The target is a bacterial response regulator.

Target sequence: MATKLLLVEDDDDVREVLTLALHLDSEIHLTTYNSGEAALSDIKKRRLAFDIALLDYRLPGMTGIELHKELRRLPACSNLATVIITASLGKEYVALFQAENIAGLIPKPFDVLSVASELRALTQTRRPKEASIKWLTSKMRTSS

Starting antibody Fv, numbered sequentially along each chain: VH: EVQLLESGGGLVQPGGSLRLSCAASGFTFSSYNMNWVRQAPGKGLEWVSSISDDGSDIYYADSVKGRFTISRDNSKNTLYLQMNSLRAEDTAVYYCAGSPRVSNLLVWGQGTTVTVSS VL: DIQMTQSPSSLSASVGDRVTITCRSSQRILVFLNWYQQKPGKAPKLLIFVVSALQSGVPSRFRGSGSETDFTLTISGLQPEDSATYYCQQFRRYPLTFGGGTKVEIK

In silico complex, binder last:
Amino acid sequence: MATKLLLVEDDDDVREVLTLALHLDSEIHLTTYNSGEAALSDIKKRRLAFDIALLDYRLPGMTGIELHKELRRLPACSNLATVIITASLGKEYVALFQAENIAGLIPKPFDVLSVASELRALTQTRRPKEASIKWLTSKMRTSS
Amino acid sequence: EVQLLESGGGLVQPGGSLRLSCAASGFTFSSYNMNWVRQAPGKGLEWVSSISDDGSDIYYADSVKGRFTISRDNSKNTLYLQMNSLRAEDTAVYYCAGSPRVSNLLVWGQGTTVTVSS
Amino acid sequence: DIQMTQSPSSLSASVGDRVTITCRSSQRILVFLNWYQQKPGKAPKLLIFVVSALQSGVPSRFRGSGSETDFTLTISGLQPEDSATYYCQQFRRYPLTFGGGTKVEIK
Repeated sequence: MATKLLLVEDDDDVREVLTLALHLDSEIHLTTYNSGEAALSDIKKRRLAFDIALLDYRLPGMTGIELHKELRRLPACSNLATVIITASLGKEYVALFQAENIAGLIPKPFDVLSVASELRALTQTRRPKEASIKWLTSKMRTSS
Repeated sequence: EVQLLESGGGLVQPGGSLRLSCAASGFTFSSYNMNWVRQAPGKGLEWVSSISDDGSDIYYADSVKGRFTISRDNSKNTLYLQMNSLRAEDTAVYYCAGSPRVSNLLVWGQGTTVTVSS
Repeated sequence: DIQMTQSPSSLSASVGDRVTITCRSSQRILVFLNWYQQKPGKAPKLLIFVVSALQSGVPSRFRGSGSETDFTLTISGLQPEDSATYYCQQFRRYPLTFGGGTKVEIK
């Protein structure tokens, strides 16, 4: 059973790189949006369901935390596991995310080769077939 | 164990046609995105065409659009390249190559030679 | 179309040397870059994918780095079996394009 993953990221280049990174896990079914408003509108209309959300903290018109709260109000997303991706790493942000039941945080810049496995670890989700990865990977940072 | 084997190359006159085949074994062919890549004598690698695992997405290099047609038969584990209106500049070794990821060319055949000359 | 420029076109080096091959794209390709190795008379093989990830079975003396438009393949401790032609390839946009190749020879 494929993992249904929601990505919301307004930066076109970052979204393109994250899409590549997440597709390195062949068991991920990825849906992407460039804004929180587009995501909420389409998810409500089509009654989409997700296992994981990866949300940028700073989105046009709202934060990733605000988006998380709105998504959790939808019946199909009430058990959504949300990870925030952000350049903001201060201790106050960690406490905020814990208080809002965010499953984890991924810093920017991120490791393209490992972000999918980091998401699975933070949300305690396994690949449907195996818990291990066959290919060797090396850490790489993007500076988009 | 994992193998791709090209066939159908040969000598052909300009304006002629050839059909290349690539037989796959040792892996789940229907899960692989497939490509043709060619290499002219003494030259570098040139991407020719791509086809997605289910055949729904197809792409061509500008130099071959309208003349070449990529296709696949997943029930026969075979990739094809129909080459029409051949030109001297199409002379090359043609490789089939594929991967379960769209981002790379993981498995390669050994190539089949196409020579276009009068 | 995205042009890929490799430098140098050829080089000659001794066993044990550190060699560096560069690849530049005419447009931003972010991290959408692979490296291939081709030995004479053989099909290419995938060496590195997504800038820096070594394919299974590739020795750790090979390293890839870079981003955006400038990329490097480094061989630290060149071995006789590394005599080959190396190609970079972008996969951000169709048409997919390769660099012109870098021929590495052992002195």

Each effect reported here rests on a computed assessment of a predicted complex, so neither the structures nor the outcomes are measured.

## Candidate 1: H:S103→G

With H:S103→G in place, predicted binding rises. (H: and L: mark the antibody's heavy and light chains, and unprefixed residues belong to the target.) The serine, in CDR-H3, only grazes L20, and the glycine makes no lasting contact. The binding pose shifts, so the benefit may come from a loop that settles more easily with a small, flexible residue. This candidate becomes the incumbent, the design on which later mutations are made.

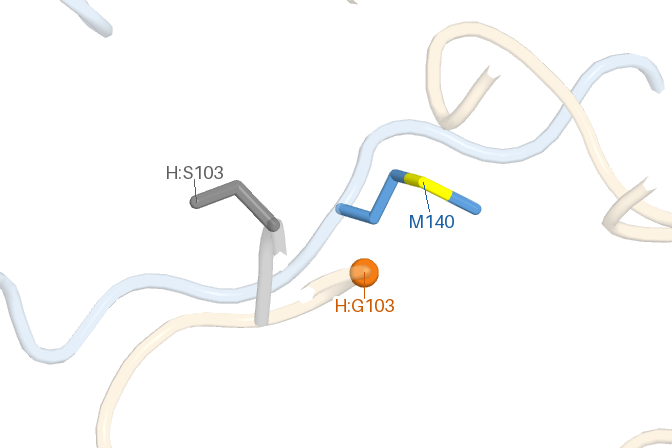
H:S103→G near M140, with the old side chain in gray, the new residue in orange and the target in blue. In every panel, a dashed line is a polar contact in that particular model; some don't hold up in repeat predictions, and the text doesn't count them.

## Candidate 2: L:A53→K

All told, the L:A53→K variant is predicted to bind the target far more weakly. Both alanine and lysine at this CDR-L2 position rest against L113, although the pose changes. A long, charged side chain may be awkward beside a leucine in this design, but the contacts do not account for the loss. The incumbent stays.

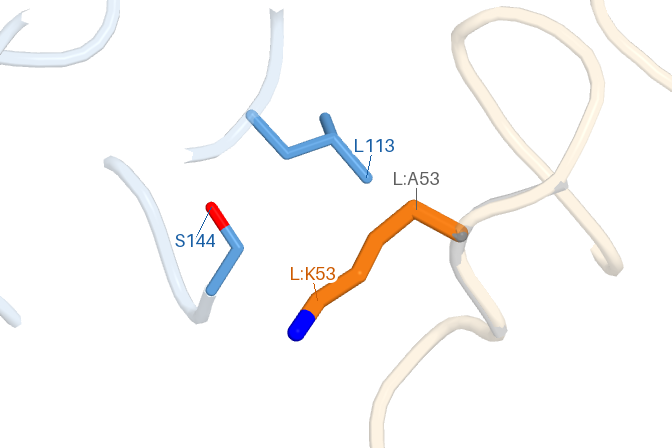
L:A53→K with L113 and S144.

## Candidate 3: L:F32→W

L:F32→W seems to diminish predicted affinity sharply. In CDR-L1, the phenylalanine lies against the helical residues E16 and L20, whereas the tryptophan variant cannot be placed reliably on the target. The larger indole ring probably overfills a space that suits a phenyl ring, and phenylalanine is retained.

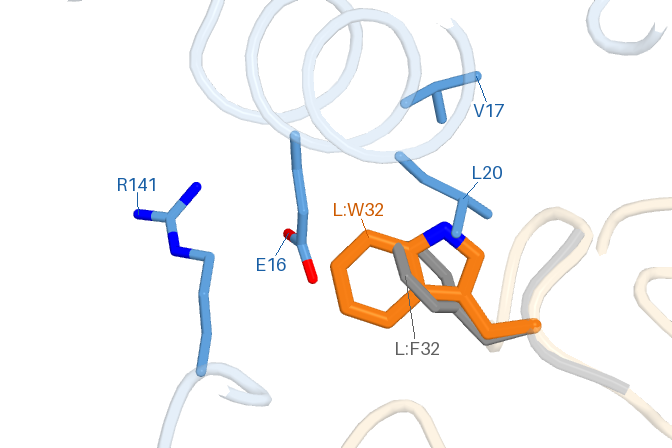
L:F32→W with E16, V17, L20 and R141.

## Candidate 4: L:V50→L

Set against the incumbent, L:V50→L is much weaker in modelled binding. The CDR-L2 valine spans L20 and L113. In a shifted pose, leucine keeps L20 but trades L113 for L24, while L:F32 picks up V17. Since both side chains are hydrophobic, shape is the likely issue, with the compact valine fitting better. The mutation is discarded.

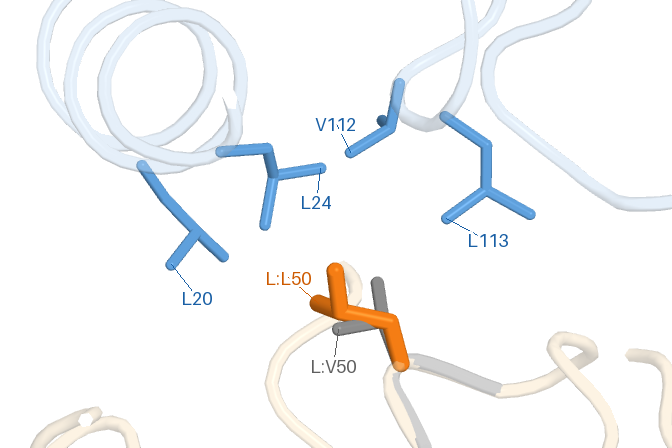
L:V50→L with L20, L24, V112 and L113.

## Candidate 5: L:R28→K

The next mutation is L:R28→K, and the resulting antibody is expected to bind about as tightly as the incumbent. The CDR-L1 arginine forms a salt bridge with D13, which lysine only brushes after the pose adjusts. Either this bridge contributes little or a nearby positive charge suffices. The incumbent keeps its arginine.

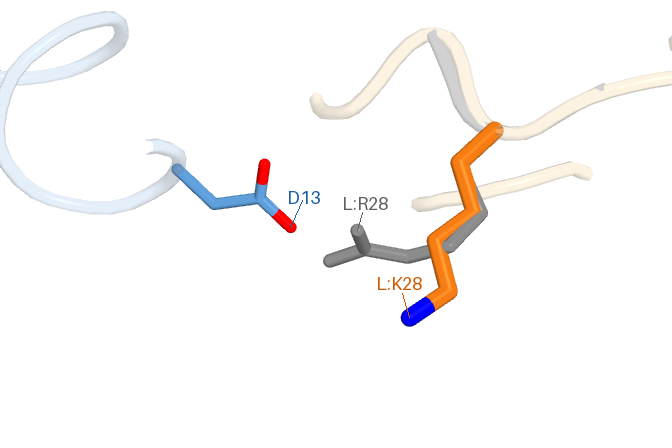
L:R28→K with D13.

## Candidate 6: L:S52→D

For L:S52→D, the computed verdict is strongly destabilizing for binding. This CDR-L2 serine makes only glancing contact with L113, yet with aspartate no dependable pose emerges. A carboxylate may be costly to desolvate at the edge of a hydrophobic patch. Serine remains.

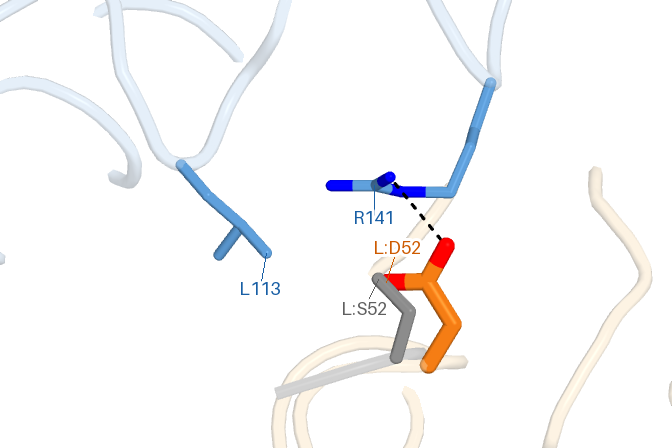
L:S52→D with L113 and R141.

## Candidate 7: H:D53→Y

With H:D53→Y in place, predicted binding stays roughly level. Neither residue at this CDR-H2 position engages the target consistently, although the pose moves. That probably explains why so large a change in size and charge is tolerated. The mutation is not carried forward.

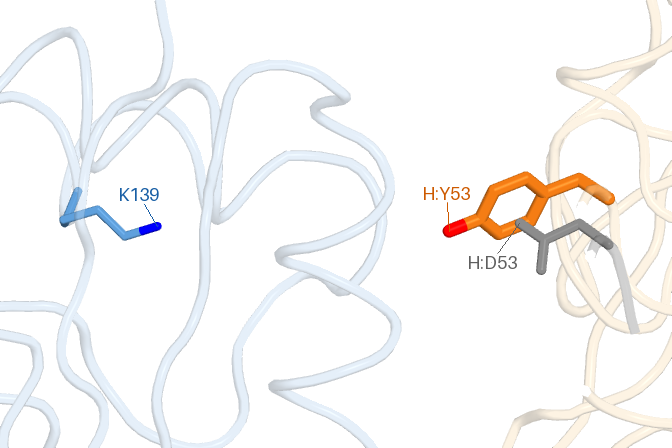
H:D53→Y near K139.

## Candidate 8: H:D57→A, L:R28→N, L:R92→Q

Taken together, H:D57→A, L:R28→N and L:R92→Q give a variant expected to bind far more weakly. H:D57, in CDR-H2, has no persistent contact, but L:R28 pairs with D13, and L:R92, in CDR-L3, forms salt bridges with D13 and E16. The variant has no trustworthy pose. Removing both positive charges facing this acidic patch is a plausible cause, though no mutation is isolated. The incumbent stands.

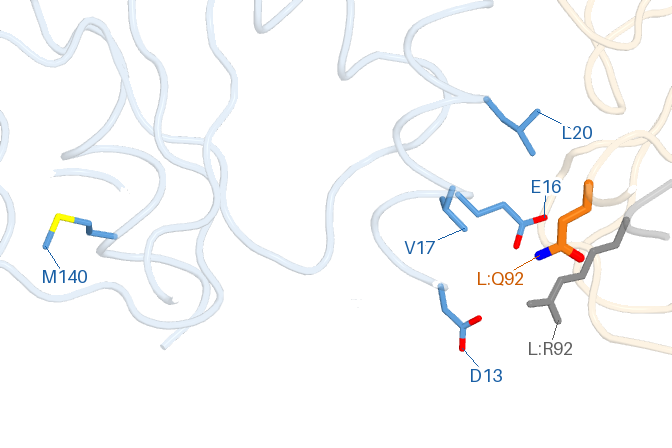
L:R92→Q with D13, E16, V17 and L20.

## Candidate 9: L:F49→M, L:V50→A, L:Y94→F

The combination of L:F49→M, L:V50→A and L:Y94→F appears to reduce modelled affinity greatly. Methionine preserves the contact of framework residue L:F49 with L24, and L:94, in CDR-L3, has no stable contact either way. The clearest change in the shifted pose is at L:50, where alanine loses L113 and scarcely reaches L20. Alanine may be too small, although the other mutations could contribute. None is kept.

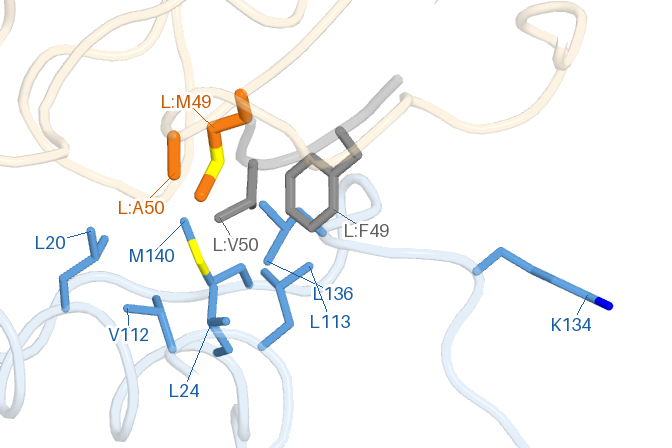
L:V50→A and L:F49→M with L20, L24, V112 and L113.

## Candidate 10: H:P100→F

Compared with the incumbent, H:P100→F is about equivalent in predicted binding. The CDR-H3 proline makes no regular contact, whereas phenylalanine rests on the loop residue S26. As the pose shifts, H:R101 also meets S26 and gains hydrogen bonds to the backbone of H23 and I28. These additions bring no evident net benefit, and the incumbent is unchanged.

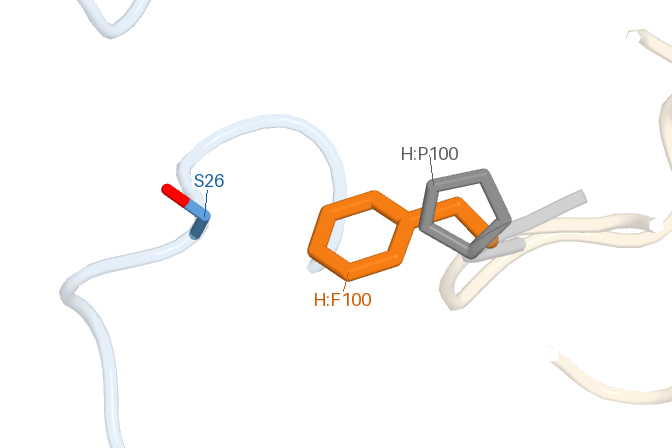
H:P100→F with S26.

## Candidate 11: H:D57→E, L:V31→P, L:F32→W

Here H:D57→E, L:V31→P and L:F32→W are evaluated together, and the result is predicted to be a far looser binder. H:D57 lacks a lasting contact, while L:V31 sits against V17 and V112, and L:F32 against E16 and L20. The variant's placement is too uncertain to assign contacts. The tryptophan was damaging alone and could suffice as the cause, although proline may also distort CDR-L1. The set is discarded.

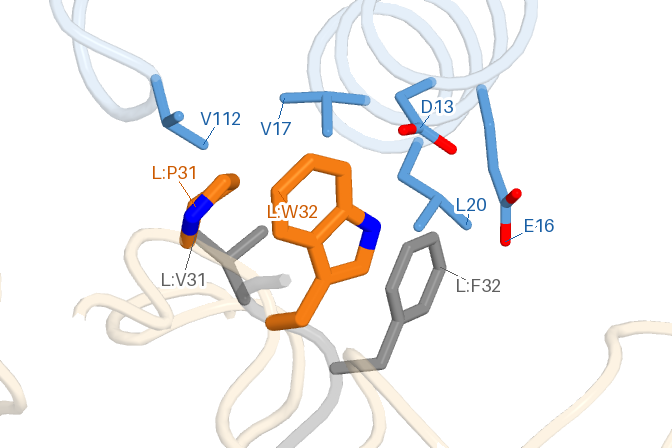
L:F32→W and L:V31→P with D13, E16, V17, L20 and V112.

## Candidate 12: H:N104→I

The mutation H:N104→I is computed to be stabilizing for binding. Neither side chain at this CDR-H3 position holds a contact with the target, but the pose shifts and L:F49 comes to lie against W135. The effect is presumably indirect, perhaps because the β-branched isoleucine alters the set of the loop. This candidate becomes the incumbent.

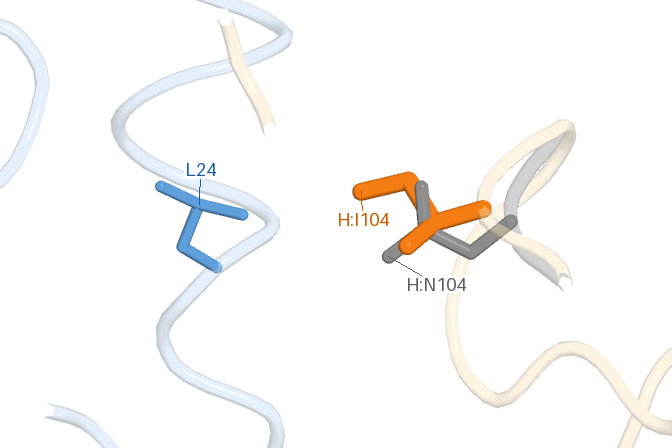
H:N104→I near L24.

## Candidate 13: L:A53→K

With L:A53→K introduced into the new incumbent, predicted binding falls steeply. Lysine again keeps the contact with L113, but in the altered pose L:F49 leaves W135 and L:R92 no longer lies against E16. On this background, the lysine seems to unsettle packing elsewhere. The incumbent is retained.

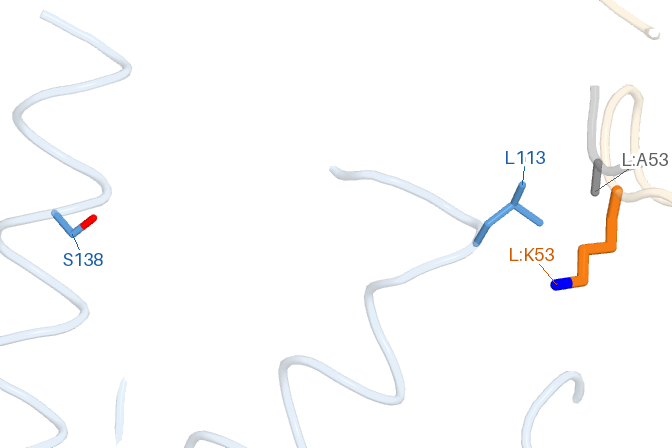
L:A53→K with L113 and S138.

## Candidate 14: H:P100→D, L:A53→K, L:Y94→Q

Overall, the variant with H:P100→D, L:A53→K and L:Y94→Q is predicted to bind the target more strongly. Neither H:100 nor L:94 makes a sustained contact before or after, and L:53 stays on L113. In the new pose L:F49 loses W135, but H:R101 gains hydrogen bonds to the backbone of D25 and I28, and H:V102 settles against L20.

Because the lysine alone was harmful on this same background, one or both of its companions evidently change its context. Replacing the proline may free CDR-H3 to approach the target, but that effect is not isolated. All three mutations pass into the new incumbent.

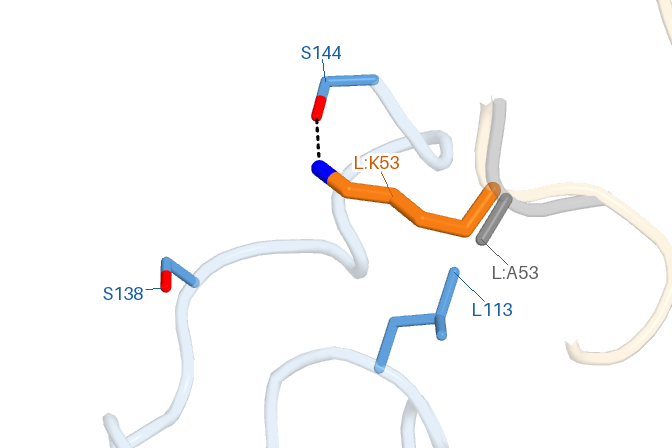
L:A53→K with L113, S138 and S144.

## Candidate 15: H:R101→W, H:V102→A, L:S52→N

Together, H:R101→W, H:V102→A and L:S52→N seem to lower expected affinity substantially. The arginine donates hydrogen bonds to the backbone of H23, D25 and I28. Tryptophan instead lies against T19, L20 and H23, hydrogen bonding only to H23. Alanine gives up the packing of H:V102 on L20 and H23, merely skimming L20, and asparagine loses the faint contact of L:S52 with L113.

The pose moves, bringing H:V2, H:F27 and H:Y32 onto M140 while L:V50 loses L24 and L113. The new contacts apparently cannot replace the old anchors, though the mutations cannot be judged separately. The incumbent stays.

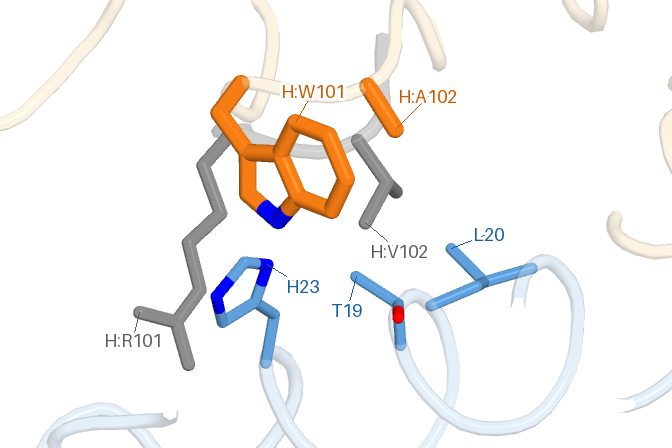
H:R101→W and H:V102→A with T19, L20 and H23.

## Candidate 16: L:F32→W, L:V50→I, L:S52→I

Against the incumbent, the variant carrying L:F32→W, L:V50→I and L:S52→I is far weaker in predicted binding. Before mutation, L:F32 covers E16 and L20, L:V50 fits among L20, L24 and L113, and L:S52 just reaches L113. Afterwards, no credible pose is found. Each side chain grows, which suggests crowding, but the tryptophan alone could explain the result. None is adopted.

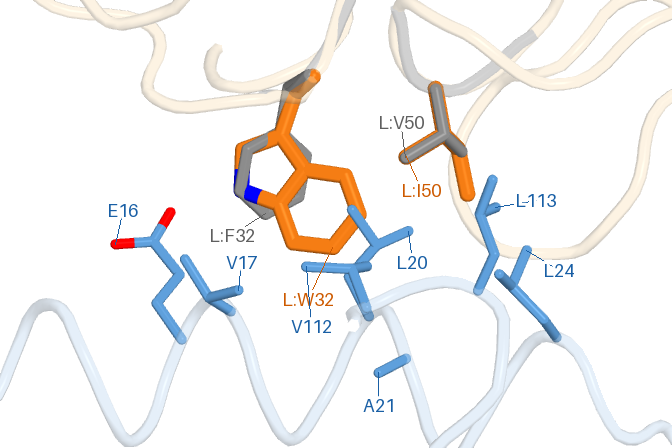
L:F32→W and L:V50→I with E16, V17, L20, L24 and L113.

## The resulting design

The best design is candidate 14, which carries H:P100→D, H:S103→G, H:N104→I, L:A53→K and L:Y94→Q. It is predicted to bind far better than the starting antibody, and its interface is modelled with confidence.

Final sequence: VH: EVQLLESGGGLVQPGGSLRLSCAASGFTFSSYNMNWVRQAPGKGLEWVSSISDDGSDIYYADSVKGRFTISRDNSKNTLYLQMNSLRAEDTAVYYCAGSDRVGILLVWGQGTTVTVSS VL: DIQMTQSPSSLSASVGDRVTITCRSSQRILVFLNWYQQKPGKAPKLLIFVVSKLQSGVPSRFRGSGSETDFTLTISGLQPEDSATYYCQQFRRQPLTFGGGTKVEIK

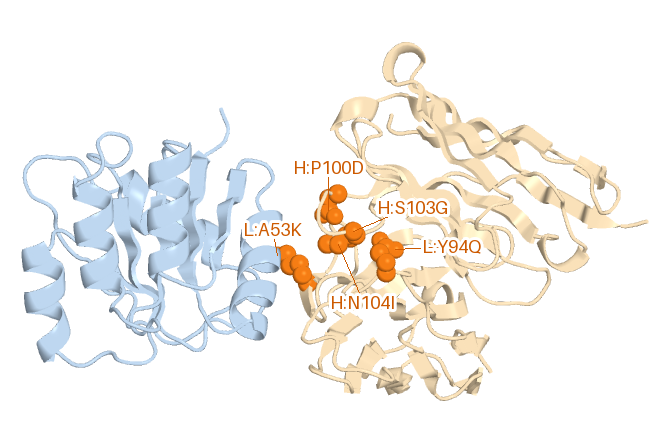
The whole final complex, with the target in pale blue, the antibody in pale orange and the side chains that differ from the start as orange spheres.

The predictions favor closely fitted hydrophobic side chains over V17, L20, L24 and L113. L20 is central, meeting L:F32, L:V50, L:F91 and H:V102, while L:L30 and L:V31 cover V17. Phenylalanine at L:32 and valine at L:50 are preferred to every alternative tried. The acidic pair D13 and E16 calls for positive charge, supplied by L:R28, L:R92 and L:R93, with lysine tolerated at L:28. The backbone of H23, D25 and I28 suits a hydrogen-bond donor such as H:R101, and CDR-H3 positions with little direct contact, notably H:103 and H:104, can improve predicted binding.

The same predictions argue against tryptophan at L:32, resizing L:V50, aspartate at L:52, and lysine at L:53 without its companion mutations. Less conclusively, since these changes came in combinations, they also discourage neutralizing both L:R28 and L:R92 or giving up H:R101 and H:V102.